# Substitutions in a nanobody against a bacterial cofactor biosynthesis protein

The nanobody covered a helical surface of a bacterial dinitrogenase iron-molybdenum cofactor biosynthesis domain-containing protein, where acidic side chains lay beside exposed aromatic rings. All structures and binding effects described here were computed, and experiments might show otherwise.

Target sequence: MKIVIISKAEYVAPRFDLATEVTIYSVISGRTKGEPRTVLLPGPSGDDLCGLILKEDANMIVCGGIEEEHYQYLVWKKIKVVDRVIGKTADVLSLALAGNLQAGAIVRGEVDGGSEK

Starting nanobody sequence: QVQLVESGGGLVQTGDSLRLSCAASGRIDSRYWMGWFRQAPGKERELVAAIRWGSGLTYYADFAKGRFTISRDNAKNMLYLRMSSLKPEDTAVYYCAASGKRGPGGKESVYAYWGQGTQVTVSS

This is the structural model for those sequences.
Amino acid sequence: MKIVIISKAEYVAPRFDLATEVTIYSVISGRTKGEPRTVLLPGPSGDDLCGLILKEDANMIVCGGIEEEHYQYLVWKKIKVVDRVIGKTADVLSLALAGNLQAGAIVRGEVDGGSEK
Amino acid sequence: QVQLVESGGGLVQTGDSLRLSCAASGRIDSRYWMGWFRQAPGKERELVAAIRWGSGLTYYADFAKGRFTISRDNAKNMLYLRMSSLKPEDTAVYYCAASGKRGPGGKESVYAYWGQGTQVTVSS
């Protein structure tokens, strides 16, 4: 299974059609396998991004805002689209692996430095 | 303002291949779609395949995957459908269509320009 997060550095990119970066996770039995891959596009293009998602054999993508035509295209290709997500890719990925990531999620990471107790 | 003329239909046998062509007159926006639809007697018209005119992104209906190939020639303003491994259930009138607006290429509602159709009949 492959999860693709439409990313901008450590965050989910706000706009699908303006994104130039994706982070690709290989997932086996609910856990990532190996290191994630980052792939860069030469410039923003929703069509080229759709093409990349298909070339990578993605089962699921996570993104911010996405235009209806690209959303419907990916759904037609049997790719699950979790859109309107805000948050860090690491936190968003953790929710996705647990089956708890929903469209529209605003994902807040841990804000303290850890548990002192 | 796009006129579409299909050709290449006919009577073939199960297992045969057939290539449909569609000549478009008029300019097709690179962000629009062209597609093939089909309608069998007594059934609703359904998408077979679509292609984004500029980028070449494609849609295929499930029944078409692995058997049909959509392609286009932007310079000649031509759309093609190569059909292989034809079955009797592929018997239908096949329509060339072009979208009249941006939108999902898999949705019939975005297609404003239609050809007259070409009959494909697949005998057992």
């Amino acid at each position: 299974m492959k999860i693709v997060i439409i990313s901008k550095a450590e965050y989910v990119a706000p706009r699908f059609d303006l994104a130039t970066e994706v982070t690709i996770y290989s997932v086996i039995s609910g856990r990532t396998k190996g290191e994630p891959r980052t792939v860069l596009l030469p410039g923003p293009s929703g069509d080229d991004l759709c093409g990349l998602i298909l070339k990578e054999d993605a089962n699921m993508i996570v993104c911010g805002g996405i235009e209806e035509e690209h959303y419907q295209y990916l759904v037609w290709k049997k790719i699950k689209v979790v859109d309107r997500v805000i948050g860090k890719t690491a936190d968003v990925l953790s929710l996705a692996l647990a089956g708890n990531l929903q469209a529209g999620a605003i994902v807040r990471g841990e804000v303290d430095g850890g548990s002192e107790k | 303002q796009v006129q579409l003329v299909e050709s290449g239909g006919g009577l073939v046998q199960t297992g045969d291949s057939l290539r449909l062509s569609c000549a478009a007159s008029g300019r097709i926006d690179s962000r629009y779609w062209m597609g093939w639809f089909r309608q069998a007697p007594g059934k609703e018209r359904e998408l077979v395949a679509a292609i984004r005119w500029g980028s070449g992104l494609t849609y295929y209906a499930d029944f078409a995957k692995g058997r049909f190939t959509i392609s286009r020639d932007n310079a000649k303003n031509m759309l093609y459908l190569r059909m292989s491994s034809l079955k009797p259930e592929d018997t239908a009138v096949y329509y060339c269509a072009a979208s009249g607006k941006r939108g999902p290429g898999g949705k019939e509602s975005v297609y404003a320009y239609w050809g007259q159709g070409t009959q494909v009949t697949v005998s057992s």

Residues were numbered sequentially along each chain, not by an antibody scheme. Each variant was made from, and compared with, the incumbent, the best design up to that point.

## 1. Positions 57 and 103

The first variant changed L to I at position 57 in CDR2 and G to L at position 103 in CDR3. L57 had rested against target D47 and Y73, and the G103 backbone had hydrogen-bonded to target E69. Predicted affinity decreased sharply, and the starting design was kept. No reliable binding mode emerged, perhaps because isoleucine branches closer to the backbone or because the loop needed glycine's flexibility.

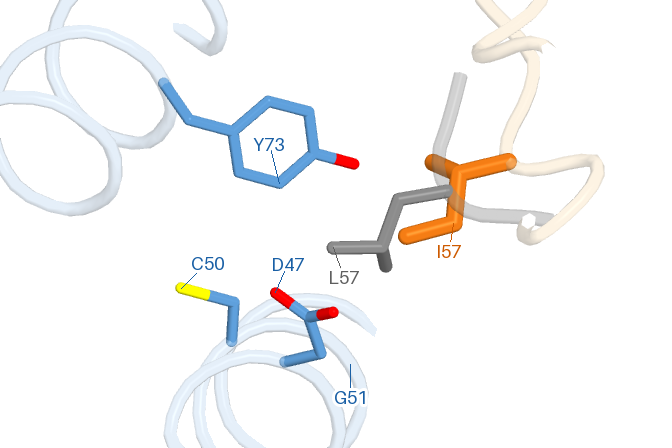
L to I at position 57, with the old side chain gray, the new one orange, and target D47, C50, G51 and Y73 blue. The close-ups each come from a single predicted structure, whose polar contacts are dashed; the description keeps to bonds found in a majority of the models.

## 2. Positions 52 and 102

R to T at position 52 in CDR2 accompanied R to H at position 102 in CDR3. Both arginines had formed salt bridges, R52 with target D47 and E69, and R102 with target E67 and E69. The variant greatly underperformed in silico. It could not be placed with confidence, plausibly because less positive charge faced the acidic patch.

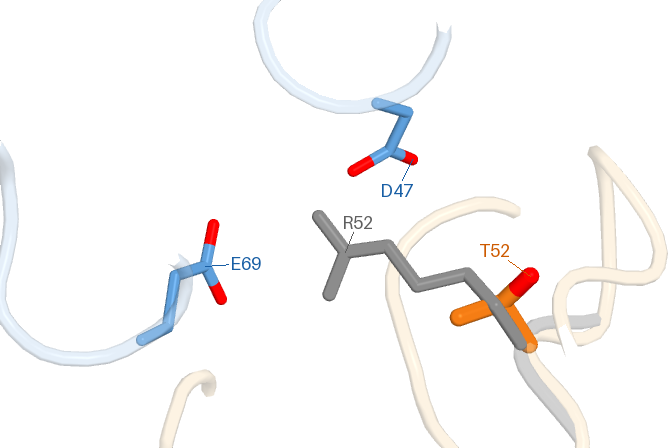
R to T at position 52, overlaid on the incumbent's pose beside target D47 and E69.

## 3. Positions 52 and 104

Here R to F at position 52 joined P to D at position 104 in CDR3. R52 had bridged target D47 and E69, while P104 had lain against target E69 and Q72. A large decrease in predicted affinity followed, and the complex was poorly defined. Removing a positive charge while adding a negative one probably suited this acidic surface badly.

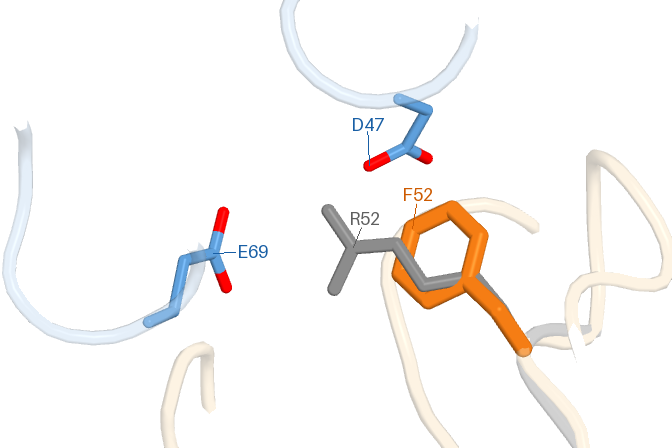
R to F at position 52, superimposed on the incumbent's pose with target D47 and E69.

## 4. Positions 52 and 104

The same residues, facing target D47, E69 and Q72, were changed from R to K at position 52 and P to V at position 104. This variant outperformed the start by a wide margin in silico and became the incumbent.

K52 kept the salt bridges to target D47 and E69, and V104 leaned on target Q72. Target E69 gained a hydrogen bond from binder W33 in CDR1 and lost the one from the binder's G103 backbone. Lysine may have supplied the charge in a better-fitting shape, or valine may have relaxed the loop, but their effects were not separated.

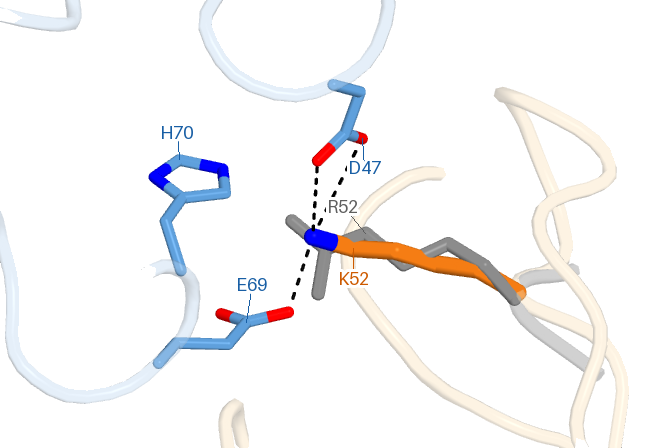
R to K at position 52, with target D47, E69 and H70.

## 5. Positions 55 and 103

S to D at position 55 in CDR2 was paired with G to I at position 103. S55 had hydrogen-bonded to target D47, whereas G103 now only grazed target E69. Predicted affinity decreased steeply, with no dependable placement. Aspartate may have repelled target D47, and isoleucine may have strained the loop.

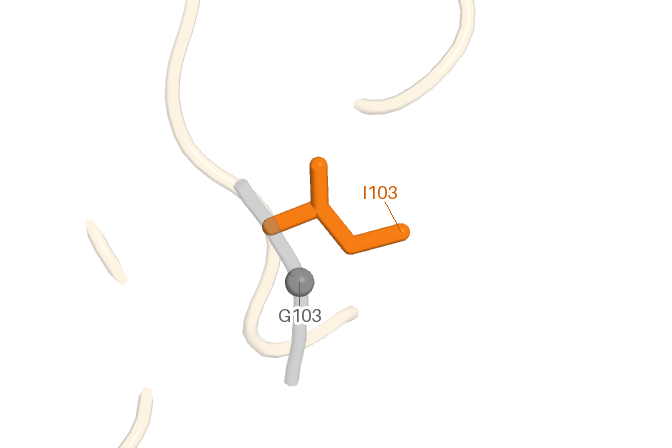
G to I at position 103, overlaid on the incumbent's pose, with no target residue near enough to draw.

## 6. Positions 58 and 102

The substitutions were T to M at position 58 in CDR2 and R to M at position 102. The T58 backbone had hydrogen-bonded to target Y73 and K77, and R102 had paired with target E67 and E69. Predicted affinity increased, and both were carried forward.

M58 preserved the backbone bonds, M102 only brushed target E69, and binder G103 regained its backbone bond to that glutamate. The salt bridges of R102 thus appeared dispensable, although the contacts did not establish which substitution helped.

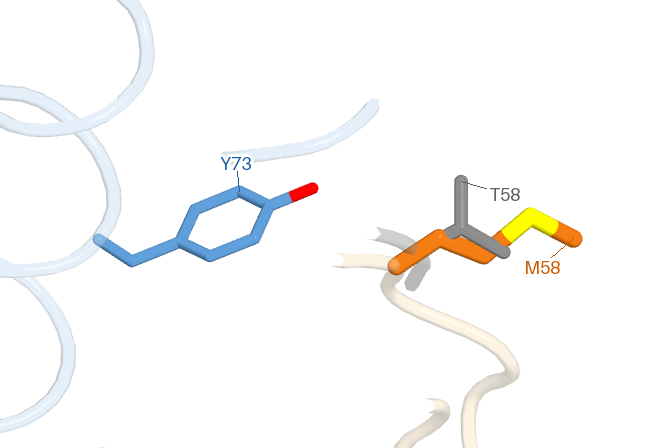
T to M at position 58, beside target Y73.

## 7. Positions 59 and 103

Y to Q at position 59 in CDR2 came with G to D at position 103. Y59 had nestled against target Y73 and W76, and the G103 backbone had bonded to target E69. In silico, the variant underperformed severely, and its orientation was uncertain. Lost aromatic packing or a new carboxylate near target E69 could have been responsible.

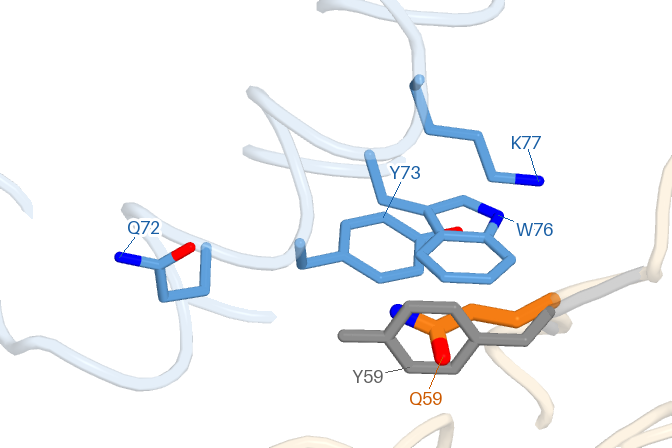
Y to Q at position 59, set on the incumbent's pose among target Q72, Y73, W76 and K77.

## 8. Positions 52 and 59

This variant carried K to L at position 52 and Y to K at position 59. K52 had paired with target D47 and E69, and Y59 had contacted target Y73 and W76. Predicted affinity decreased greatly, and no convincing complex formed. Net charge was unchanged, suggesting that the location of the lysine, the aromatic ring, or both mattered.

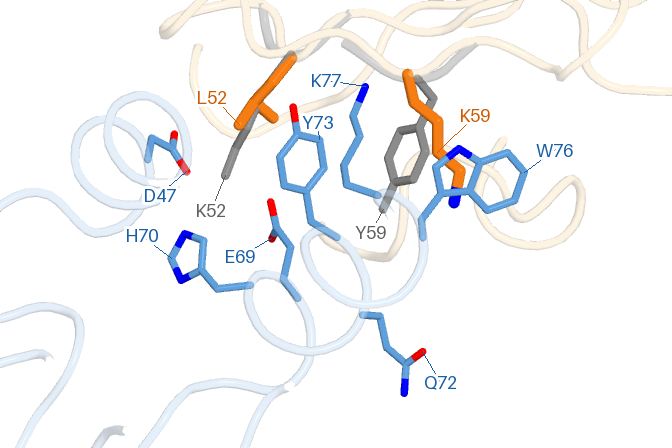
K to L at position 52 and Y to K at position 59, overlaid on the incumbent's pose near target D47, E69, Y73 and W76.

## 9. Positions 55 and 57

S to N at position 55 was combined with L to I at position 57. S55 had hydrogen-bonded to target D47, and L57 had sat against target D47, C50 and Y73. The pair underperformed heavily in silico, leaving the binding mode unresolved. This recurrence cast suspicion on isoleucine's shape, though it was never tested alone.

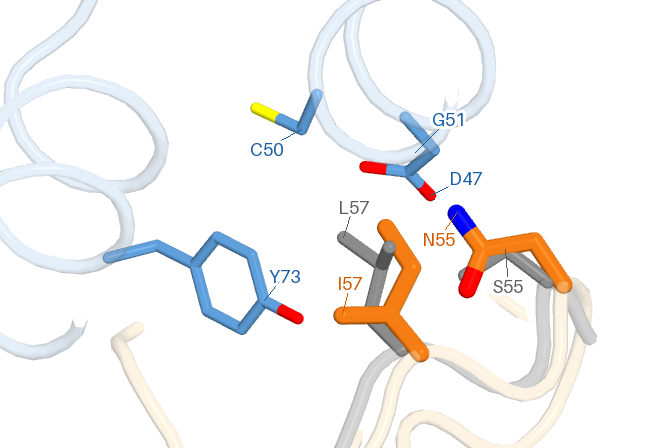
L to I at position 57 and S to N at position 55, superimposed on the incumbent's pose with target D47, C50, G51 and Y73.

## 10. Positions 33 and 58

W to K at position 33 accompanied M to Y at position 58. W33 had hydrogen-bonded to target E69 and pressed against target Y73, while the M58 backbone had held target Y73 and K77. The decrease in predicted affinity was large, and no trustworthy placement remained. Lysine probably could not replace the broad indole ring, although tyrosine's bulk may also have interfered.

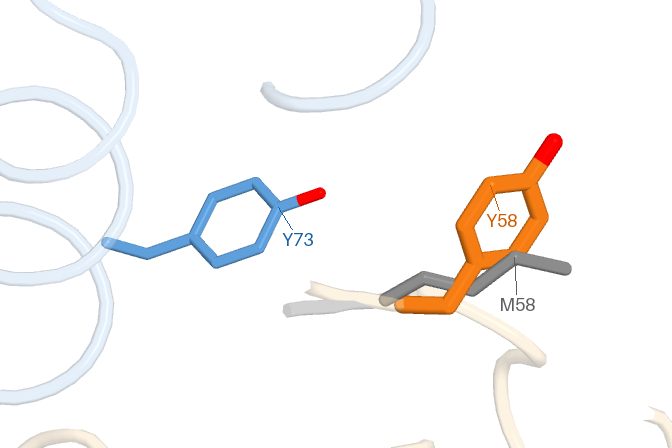
M to Y at position 58, set on the incumbent's pose beside target Y73.

## 11. Positions 57 and 104

Next came L to N at position 57 and V to I at position 104. L57 had touched target D47, C50 and Y73, and V104 had met target Q72. Predicted affinity decreased sharply, without a well-defined interface. Polar asparagine likely suited leucine's packing site poorly, but the larger isoleucine could have contributed.

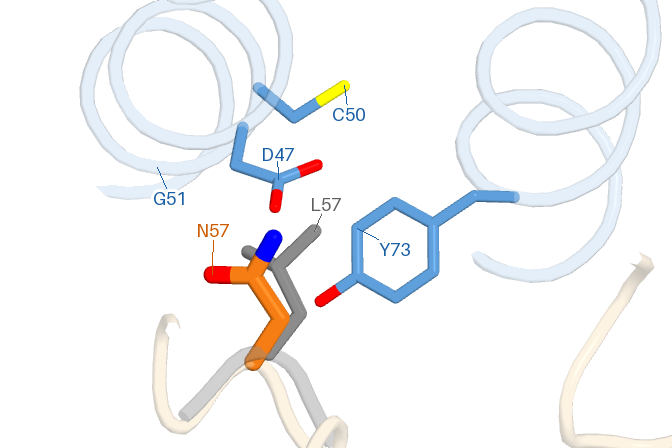
L to N at position 57, overlaid on the incumbent's pose with target D47, C50, G51 and Y73.

## 12. Positions 102 and 110

Within CDR3, M to S at position 102 joined V to L at position 110. M102 had only skimmed target E69, and V110 had made no persistent target contact. The variant outperformed the incumbent in silico and replaced it. S102 and L110 remained just as peripheral, so the contacts did not explain the gain; an effect on loop conformation was one possibility.

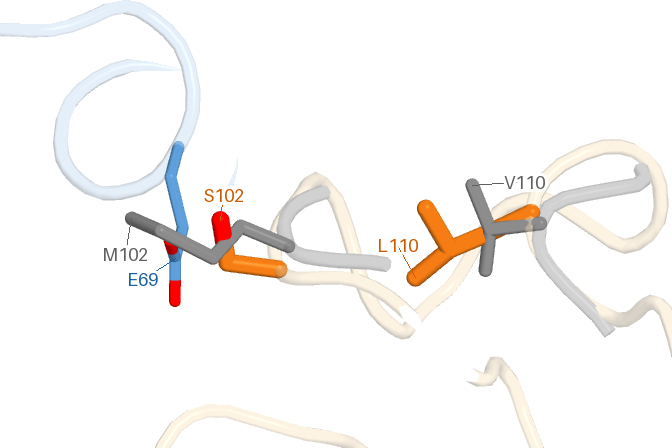
M to S at position 102 and V to L at position 110, with target E69.

## 13. Positions 58 and 104

M to T at position 58 was paired with V to R at position 104. The M58 backbone had bonded to target Y73 and K77, and V104 had rested on target E68 and Q72. Predicted affinity decreased steeply, and the nanobody's placement became unreliable. Because earlier incumbents had accommodated T58, the long arginine seemed the likelier cause, despite the acidic residues nearby.

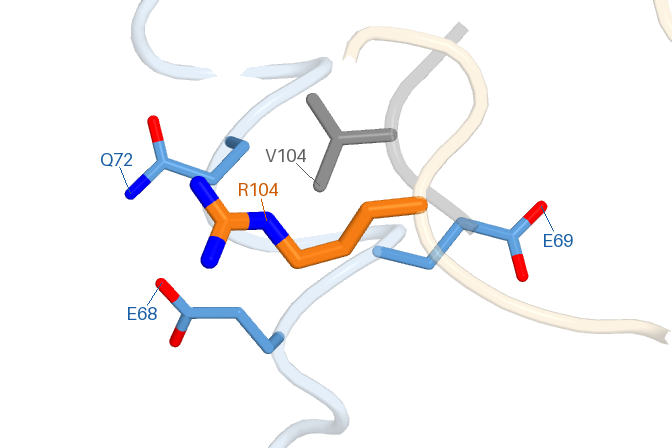
V to R at position 104, with target E68, E69 and Q72.

## 14. Positions 58 and 103

M to T at position 58 was also combined with G to P at position 103. M58 had made backbone bonds to target Y73 and K77, while G103 had lightly contacted target E69. This variant greatly underperformed in silico.

T58 kept only the bond to target Y73, and P103 made no lasting contact. Binder W33 lost its hydrogen bond to target E69 and gained contact with target W76, binder Y59 left target Y73, and binder S102 settled against target E69. Rigid proline may have reshaped CDR3 and shifted the interface, though threonine's share was unknown.

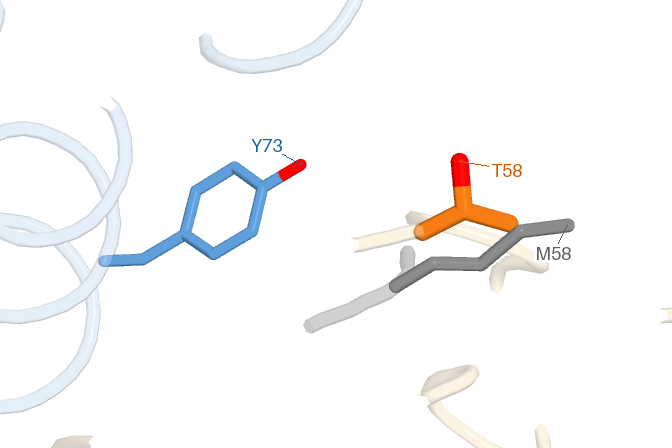
M to T at position 58, beside target Y73.

## 15. Positions 52 and 57

K to R at position 52 came with L to W at position 57. K52 had bridged target D47 and E69, and L57 had fitted against target D47, C50 and Y73. A large decrease in predicted affinity resulted, with no credible binding mode. Arginine had formed those salt bridges in the starting design, so crowding by tryptophan seemed likely, possibly compounded by losing lysine.

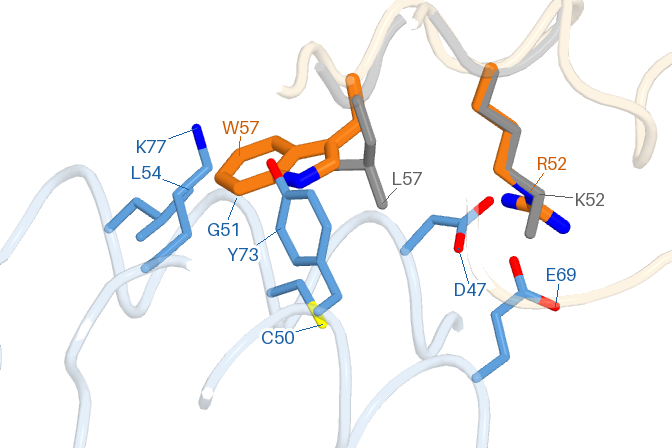
L to W at position 57 and K to R at position 52, overlaid on the incumbent's pose near target D47, C50, E69 and Y73.

## The resulting design and what the predictions favored

Variant 12 was the best design and far outperformed the start in silico. It differed from it by carrying K52, M58, S102, V104 and L110, and its interface was modelled with confidence.

Final sequence: QVQLVESGGGLVQTGDSLRLSCAASGRIDSRYWMGWFRQAPGKERELVAAIKWGSGLMYYADFAKGRFTISRDNAKNMLYLRMSSLKPEDTAVYYCAASGKSGVGGKESLYAYWGQGTQVTVSS

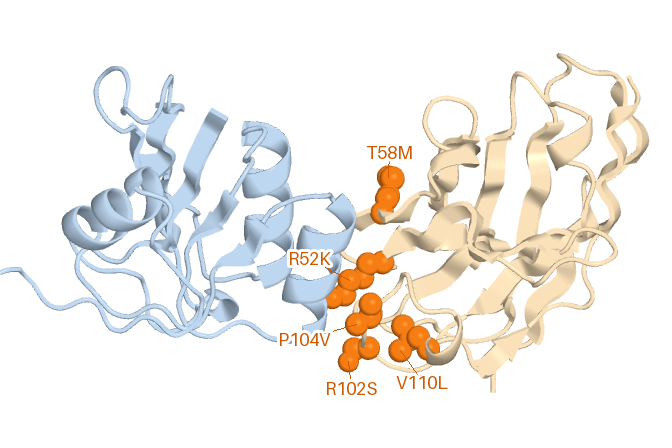
The whole final complex, with the target pale blue, the binder pale orange, and side chains that differ from the start as orange spheres.

The predictions favored an interface carried largely by CDR2. On the acidic side, that meant a positive residue at binder position 52, lysine in the best designs, bridging target D47 and E69, and a small hydrogen-bonding serine at 55. On the aromatic side, it meant binder L57 against target C50 and Y73, an aromatic Y59 against target Y73 and W76, and framework L47 against target W76. Binder W33 linked the two sides, while position 58 bonded through its backbone. In CDR3, the predictions favored flexible glycine at 103 and compact valine at 104, with no need for charge at 102.

Because substitutions came in pairs, these individual preferences remained inferences. With that limit, the predictions argued against removing the charge at 52, replacing the rings at 33 or 59, altering leucine's shape at 57, introducing acidic residues at 55, 103 or 104, and placing bulky or rigid residues at 103.